A binder for this HTH hxlR-type domain-containing protein faces a mixed surface. Glutamates and arginines lie beside small nonpolar patches of proline, valine and tryptophan, so the problem is to cover those patches without stranding a charge away from water or a partner.

The target sequence is: MSGMAVGRRAGSYVCGVDAAMDVIGGKWKVLILWALSERPHRFGELRRAVPGVTEKVLAAHLRELEADGIVHRREYEEVPPRVEYSLTPRGVALNEALEPLGAWGKANVLGQAPEPVA

The starting binder, a nanobody, is: QVQLQESGGGLVQAGGSLRLSCTTSGFTSSILYVSWFRQAPGEEREFVGRIITESGSPRYADSVKGRFTISRDNAKNTFYLQMNSLKTEDTAVYYCAARDETKPRMYWGQGTQVTVSS

In silico complex, binder last:
């Protein structure tokens, strides 16, 4: 439900960025979102897309992202069972909102030529 | 029945240009985003770029940024991949894929061959 309490500090956020960081905070969540912006992924594919993340940490992050309504988990009935993670519409909107921040990081931290952001 | 059909592939000299089309049909709900992928023989499918349909916001893989452009023709339910300054390493089968907004799955086209000769 999109109206459920989102974030760990409900009612104490100073601004929208503060609230957004509570959703995407942590070392790995933005990398998970980046991979999923391309297509749905299976768990093993996400592990390869997020170097250094452990299975336990990845699973915990996916559960949190699912609880926040950002990621959808779907299990297909086949043998062996296939589980895919994908962005919800809210997750796609969040990824789009992150694009200018990524551009800033490329220009200001990585020293790359800036790309225009919508 | 949902269908995606790529067209516009072919043989082109290095430095040349080619435009691929992806015609979509049979979607009962909105398309959330369209992605382009490519696959060379013996390699895994590689992300090329995607466009969020509502905003038109594009994202490209670093290997094609500045050379490839994704666009949409809303009147024809068609998405385009404009490929400029082609290199021999761009040789691959190109696929379009679409994410349905309400059914969290990815629908894939059959692919179109692009061959870049030196």
């Amino acid at each position: 439900m999109s109206g459920m309490a989102v974030g760990r500090r409900a009612g104490s956020y100073v601004c929208g960025v503060d609230a957004a960081m509570d959703v995407i905070g942590g070392k790995w969540k933005v990398l998970i979102l980046w991979a999923l912006s391309e297509r749905p992924h299976r768990f093993g594919e996400l592990r390869r897309a997020v170097p250094g993340v452990t299975e336990k940490v990845l699973a915990a992050h996916l559960r949190e992202l699912e609880a926040d309504g950002i990621v959808h988990r779907r299990e297909y009935e086949e043998v062996p069972p296939r589980v895919e993670y994908s962005l919800t519409p809210r997750g796609v909107a969040l990824n789009e909102a992150l694009e200018p921040l990524g551009a800033w990081g490329k220009a200001n931290v990585l020293g790359q030529a800036p790309e225009p952001v919508a | 029945q949902v269908q995606l059909q790529e067209s516009g592939g072919g043989l082109v000299q290095a430095g040349g240009s080619l435009r691929l089309s992806c015609t979509t049909s049979g979607f009962t709900s909105s398309i959330l985003y369209v992605s382009w992928f490519r696959q060379a023989p013996g390699e895994e499918r590689e992300f090329v770029g995607r466009i969020i349909t509502e905003s038109g916001s594009p994202r490209y893989a670093d290997s094609v940024k500045g050379r490839f452009t994704i666009s949409r023709d809303n009147a024809k339910n068609t998405f385009y991949l404009q490929m400029n300054s082609l290199k021999t390493e761009d040789t691959a089968v190109y696929y379009c894929a679409a994410r349905d907004e309400t059914k969290p799955r990815m629908y894939w086209g059959q692919g179109t061959q692009v061959t870049v000769s030196s």

Every structure and binding outcome here is computed, and none is measured. Residues are numbered sequentially along each chain, without an antibody scheme. Each trial alters the baseline, meaning the best design so far.

Trial 1 makes Y33P+R59G. The binder's Tyr33, in CDR1, rests against target Glu38 and Val92. Its Arg59, in CDR2, lies against target Trp34, hydrogen-bonds to that residue's backbone and to Ser37, and forms a salt bridge with Glu38. Would this variant be preferred over the baseline?

Prediction: No, the baseline is expected to bind far better. No reliable bound arrangement emerges. Proline restricts the backbone and glycine has no side chain, so probably neither can supply the lost contacts.

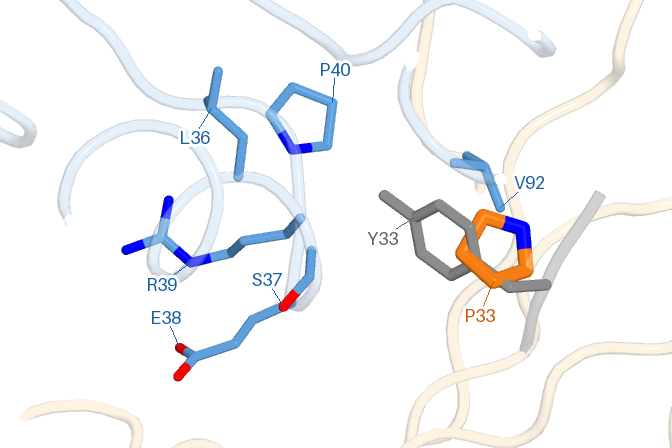
Y33P is overlaid on the baseline pose near target Glu38 and Val92, with the old side chain gray, the new one orange and target residues blue. Here and below, any dashes link polar atoms that lie close in one sampled model; only those that persist from model to model count as bonds in the text.

Trial 2 makes Y33T+R99N, replacing the same tyrosine along with Arg99 of CDR3, which hydrogen-bonds to the backbone of target Leu87. What is the call: keep, cut or indifferent?

Prediction: Cut; modelled binding worsens greatly, and the binder's placement is uncertain. Both replacements can form hydrogen bonds, but they may be too short to reach the old partners.

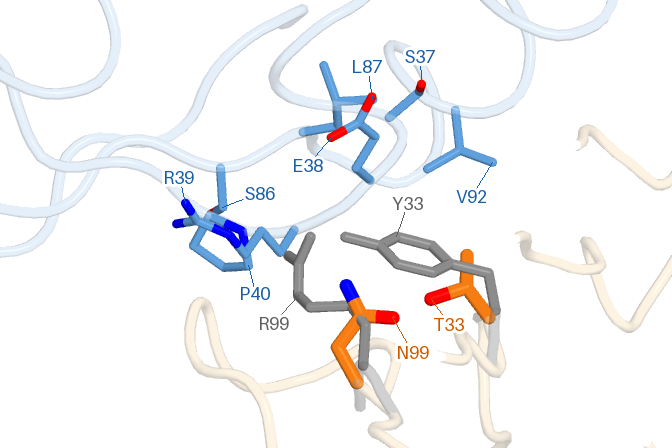
Y33T+R99N is overlaid on the baseline pose near target Glu38, Leu87 and Val92.

Trial 3 makes Y33E+M106Q. Binder Tyr33 meets target Glu38 and Val92, while Met106 of CDR3 lies against target Arg39 and Pro40. Does this variant bind less well than the baseline?

Prediction: Yes, computed binding is far weaker. The new contacts cannot be trusted, but a carboxylate beside target Glu38 would plausibly be repelled, and glutamine offers Pro40 less nonpolar surface than methionine does.

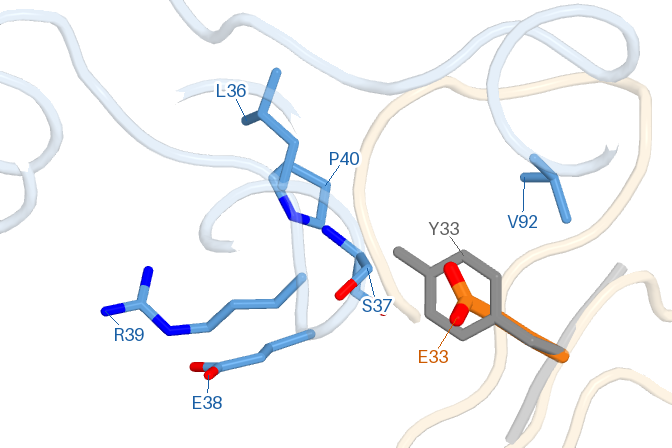
Y33E is shown in the baseline pose beside target Glu38, Arg39 and Val92.

Trial 4 makes I52L+R59S, both in CDR2. Binder Ile52 sits on the target helix bearing Val92 and Glu96, and Arg59 engages target Trp34, Ser37 and Glu38. Is this an improvement?

Prediction: No, a large predicted step backward, with no dependable pose. Serine lacks arginine's reach and charge, a likely cost, though leucine's different branching could also matter.

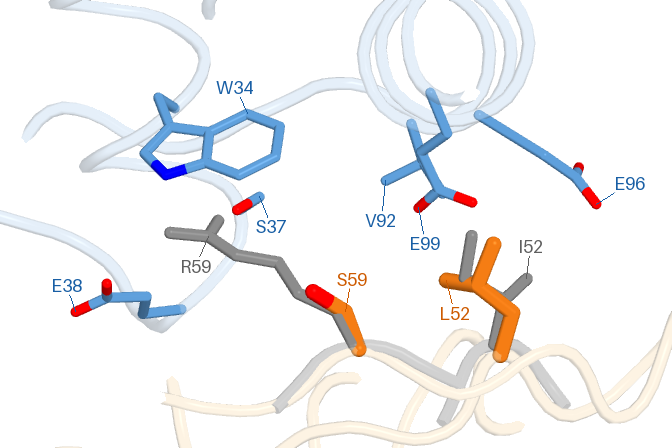
I52L+R59S is overlaid on the baseline pose near target Trp34, Glu38, Val92 and Glu96.

Trial 5 makes I52Y+S55Y. Binder Ile52 touches target Val92 and Glu96, and its CDR2 neighbor Ser55 hydrogen-bonds to that glutamate. Would the binder bind better or worse?

Prediction: Much worse, by the calculation. The variant finds no convincing position, perhaps because the aromatic rings crowd a loop already close to the target helix.

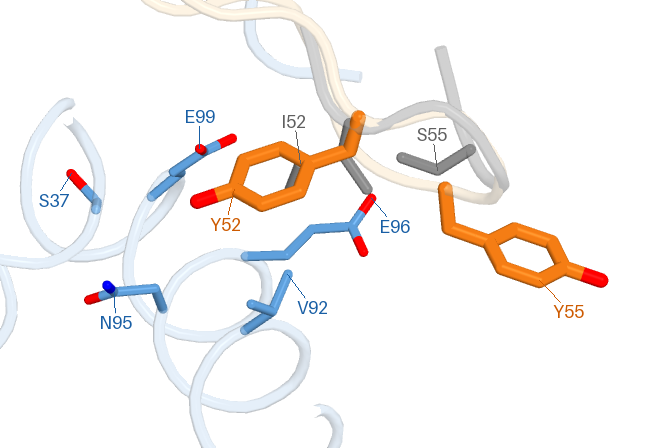
I52Y+S55Y is shown in the baseline pose against target Val92, Asn95 and Glu96.

Trial 6 makes S55Q+R59W. At stake are the bond from binder Ser55 to target Glu96 and the contacts of Arg59 with target Trp34, Ser37 and Glu38. Would this variant be preferred?

Prediction: No, the baseline is predicted to bind far better, and the variant's pose is unresolved. Tryptophan offers a broad surface but cannot form arginine's salt bridge, and glutamine may overshoot the position that serine fits.

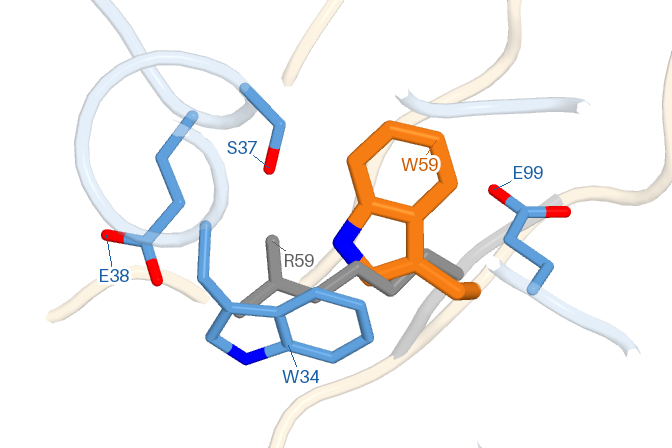
R59W is overlaid on the baseline pose near target Trp34, Ser37 and Glu38.

Trial 7 makes S55K+M106K. Binder Ser55 bonds to target Glu96, and Met106 covers target Arg39 and Pro40. Keep, cut or indifferent?

Prediction: Cut; expected binding falls sharply, with no reliable complex. Lysine might seem suited to target Glu96, but the other lysine brings positive charge toward target Arg39. That repulsion, or a poor fit at binder position 55, could be responsible.

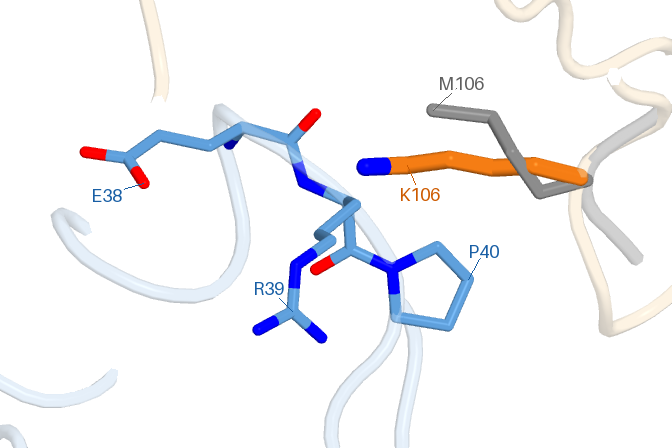
M106K is shown in the baseline pose beside target Glu38, Arg39 and Pro40.

Trial 8 makes K103E+M106E in CDR3. Binder Lys103 has no consistent partner, whereas Met106 contacts target Arg39 and Pro40. Does this variant bind less well?

Prediction: Yes, modelled binding is weaker, and the pose is uncertain. Acidic side chains might complement target Arg39 and Arg74, but any attraction seems insufficient, possibly because glutamate is costly to remove from water and replaces a nonpolar contact.

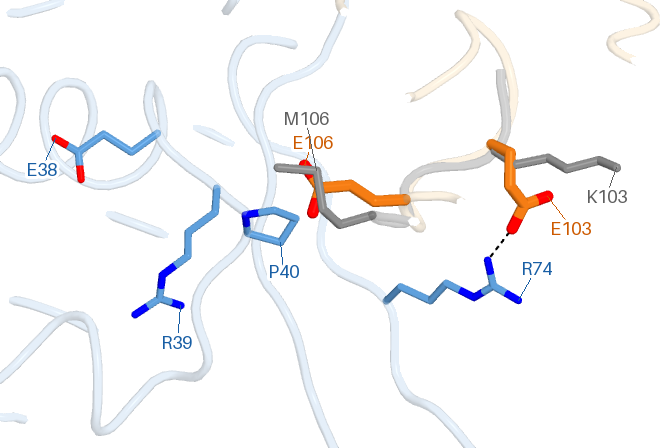
K103E+M106E is shown with target Arg39, Pro40 and Arg74.

Trial 9 makes R99F+M106A. Binder Arg99 bonds to the backbone of target Leu87, and Met106 leans on target Arg39 and Pro40. Does this improve on the baseline?

Prediction: No, it is a large computed setback, without a trustworthy pose. Phenylalanine's side chain cannot donate the hydrogen bond, and alanine probably leaves much of the methionine's patch uncovered.

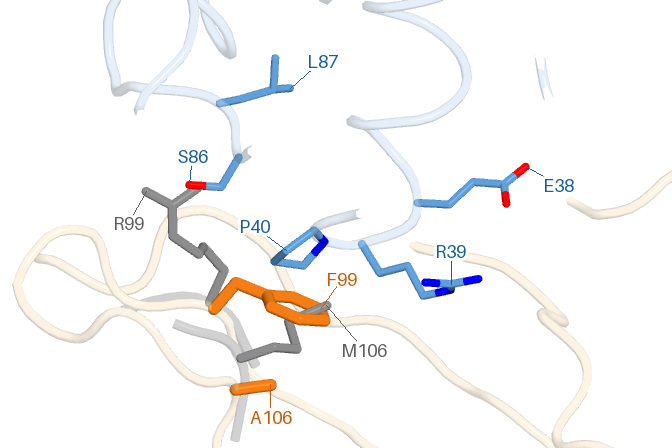
R99F+M106A is shown with target Arg39, Pro40, Ser86 and Leu87.

Trial 10 makes R59W+P104I. Binder Arg59 reaches target Trp34, Ser37 and Glu38, while Pro104 of CDR3 touches His72 on a target strand. Would binding be better or worse?

Prediction: Far worse in the model, with no settled placement. Tryptophan at position 59 also appears in trial 6, which casts suspicion on losing the arginine, but the isoleucine's effect cannot be separated.

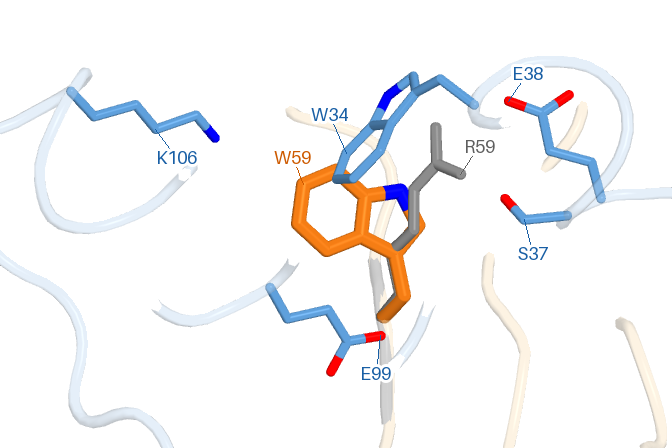
R59W is overlaid on the baseline pose among target Trp34, Ser37, Glu38 and Glu99.

Trial 11 makes P104L+M106F. Binder Pro104 contacts target His72, and Met106 contacts target Arg39 and Pro40. Would this variant be preferred over the baseline?

Prediction: Yes, it is expected to bind better, and both replacements enter the baseline. Binder Leu104 touches target His72 and Pro89, and its backbone hydrogen-bonds to target Arg74. Phe106 keeps the methionine's partners. The binder also gains hydrogen bonds from Arg99 to target Ser86 and from the Lys103 backbone to target Arg74.

Removing proline may let CDR3 settle against the target strand, while leucine adds nonpolar reach and phenylalanine offers a flat face to arginine and proline. Neither replacement can be credited alone.

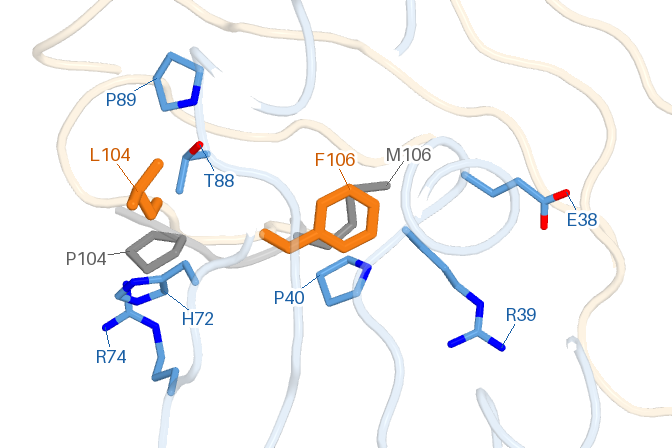
P104L+M106F is shown with target Arg39, Pro40, His72, Arg74 and Pro89.

Trial 12 makes I52S+R105W. Binder Ile52 rests on target Val92 and Glu96, and Arg105 of CDR3 lies against target Arg74 despite their like charges. What is the call: keep, cut or indifferent?

Prediction: Cut; predicted binding is far poorer, and no credible pose results. Any relief of repulsion may be outweighed by losing isoleucine's nonpolar contact or by having to accommodate tryptophan.

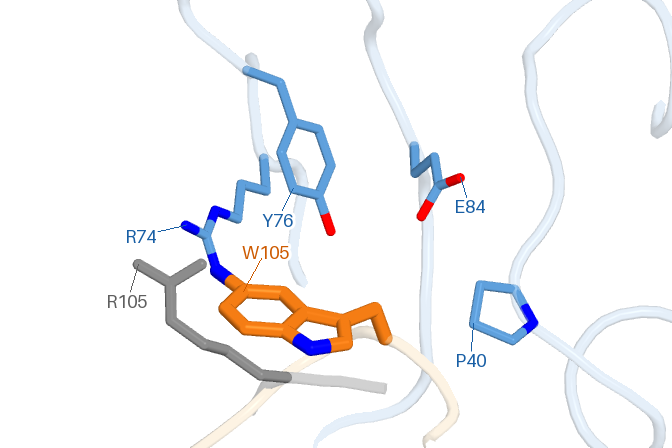
R105W is shown with target Arg74, Tyr76 and Glu84.

Trial 13 makes R59Y+L104S. Binder Arg59 still engages target Trp34, Ser37 and Glu38. Leu104 touches target His72 and Pro89 and bonds through its backbone to Arg74. Does this variant bind less well?

Prediction: Yes, far less well as computed, with its position in doubt. Tyrosine removes the positive charge and serine removes most of leucine's nonpolar surface, so both ends of the interface may suffer.

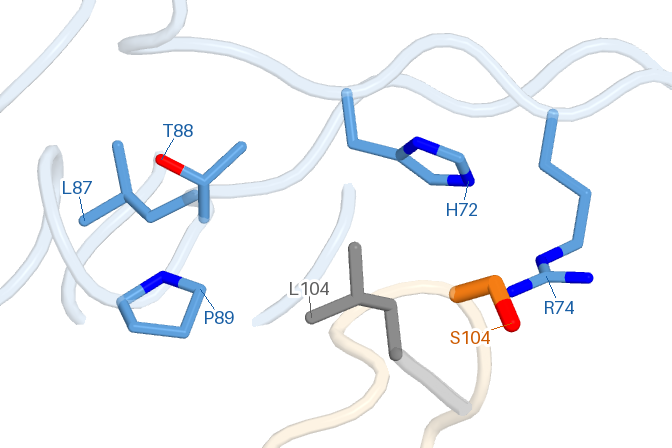
L104S is overlaid on the baseline pose near target His72, Arg74 and Pro89.

Trial 14 makes R59Y+L104M, replacing the same binder residues, the arginine by target Glu38 and the leucine by target His72 and Pro89. Is this version an improvement over the baseline?

Prediction: No, modelled binding takes a large step backward. Binder Tyr59 touches and hydrogen-bonds to target Trp34 but lacks the links to Ser37 and Glu38. Met104 contacts target His72, Thr88 and Pro89, without the backbone bond to Arg74. Since packing survives at both positions, the missing polar interactions are a plausible cause.

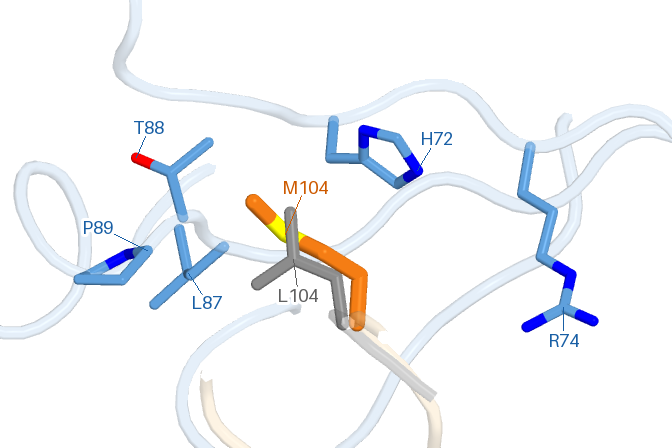
L104M is shown with target His72, Arg74, Thr88 and Pro89.

Trial 15 makes L104G+F106R. Binder Leu104 meets target His72, Arg74 and Pro89, and Phe106 covers target Arg39 and Pro40. Would the binder bind better or worse?

Prediction: Much worse, by the calculation, and no clear pose forms. Glycine likely gives up packing and loosens the loop, while arginine would face a like charge in target Arg39.

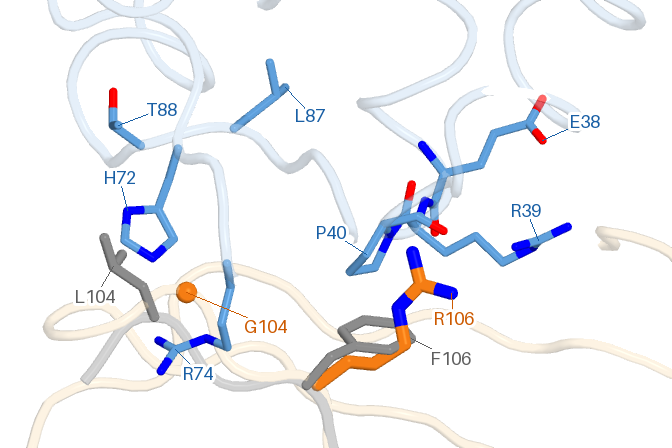
L104G+F106R is overlaid on the baseline pose near target Arg39, Pro40 and His72.

Trial 16 makes I52V+R99Q. Binder Ile52 sits against target Val92 and Glu96, and Arg99 hydrogen-bonds to target Ser86 and the Leu87 backbone. Would this variant be preferred?

Prediction: Yes, it is predicted to bind better, and both replacements join the baseline. Val52 keeps isoleucine's partners. Gln99 retains the bond to target Leu87 but loses Ser86, and binder Leu104 gains contact with target Thr88.

Valine preserves isoleucine's branching close to the backbone in a smaller side chain. Glutamine may supply the hydrogen bond without the cost of partly burying a charge. The contacts alone do not reveal which replacement helps.

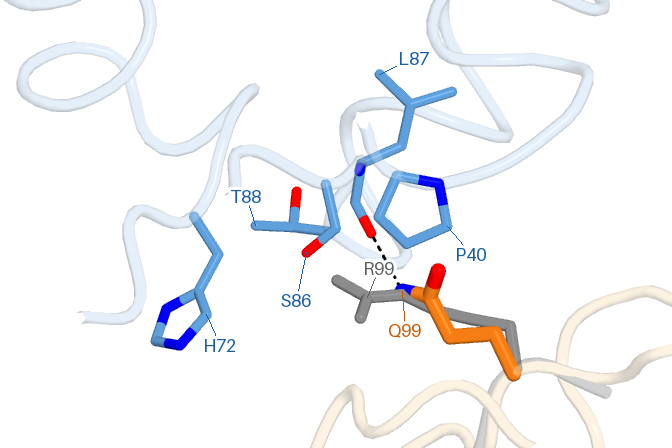
R99Q is shown with target Ser86, Leu87 and Thr88.

Trial 17 makes S55D+R59L. Binder Ser55 bonds to target Glu96, and in this baseline Arg59 lies against target Trp34 and hydrogen-bonds to Ser37. Keep, cut or indifferent?

Prediction: Cut; computed binding worsens greatly, leaving no dependable pose. Aspartate probably repels target Glu96, and leucine's side chain cannot bond to target Ser37.

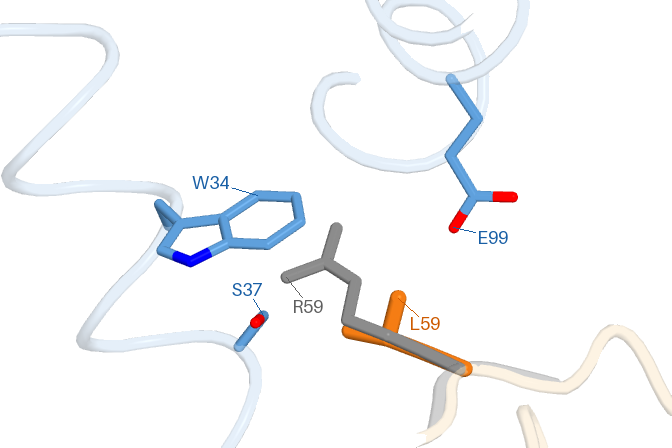
R59L is overlaid on the baseline pose near target Trp34, Ser37 and Glu99.

The best design overall carries I52V+R99Q+P104L+M106F. It is predicted to bind far better than the starting nanobody, with moderate confidence in its modelled interface.

Its sequence is: QVQLQESGGGLVQAGGSLRLSCTTSGFTSSILYVSWFRQAPGEEREFVGRIVTESGSPRYADSVKGRFTISRDNAKNTFYLQMNSLKTEDTAVYYCAAQDETKLRFYWGQGTQVTVSS

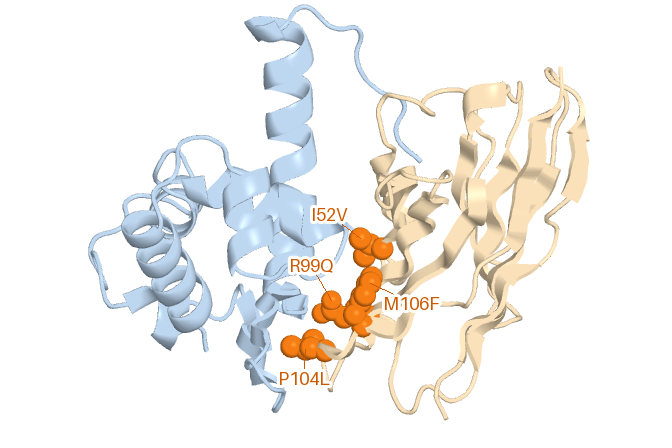
The whole final complex shows the target in pale blue and the binder in pale orange, with the side chains of I52V+R99Q+P104L+M106F as orange spheres.

For this target, the predictions favor fitted nonpolar side chains flanked by hydrogen bonds. In CDR3, that means leucine at 104 against target His72 and Thr88, phenylalanine at 106 over target Arg39 and Pro40, and glutamine at 99 reaching the target's Leu87 backbone. In CDR2, they favor compact valine at 52 against target Val92, small polar serine at 55 by Glu96, and arginine at 59 by Trp34 and Ser37. In CDR1, they favor keeping Tyr33 against target Val92. Untested supporting contacts include binder Phe37 and Phe47 against target Glu38, and the salt bridge from binder Arg50 to target Glu99.

The predictions disfavor variants that replace binder Tyr33 or Arg59, enlarge or charge position 55, shrink 104 to serine or glycine, or make 106 small, polar or charged. Because every trial pairs its replacements, these preferences are inferences from combinations, and no position is tested alone.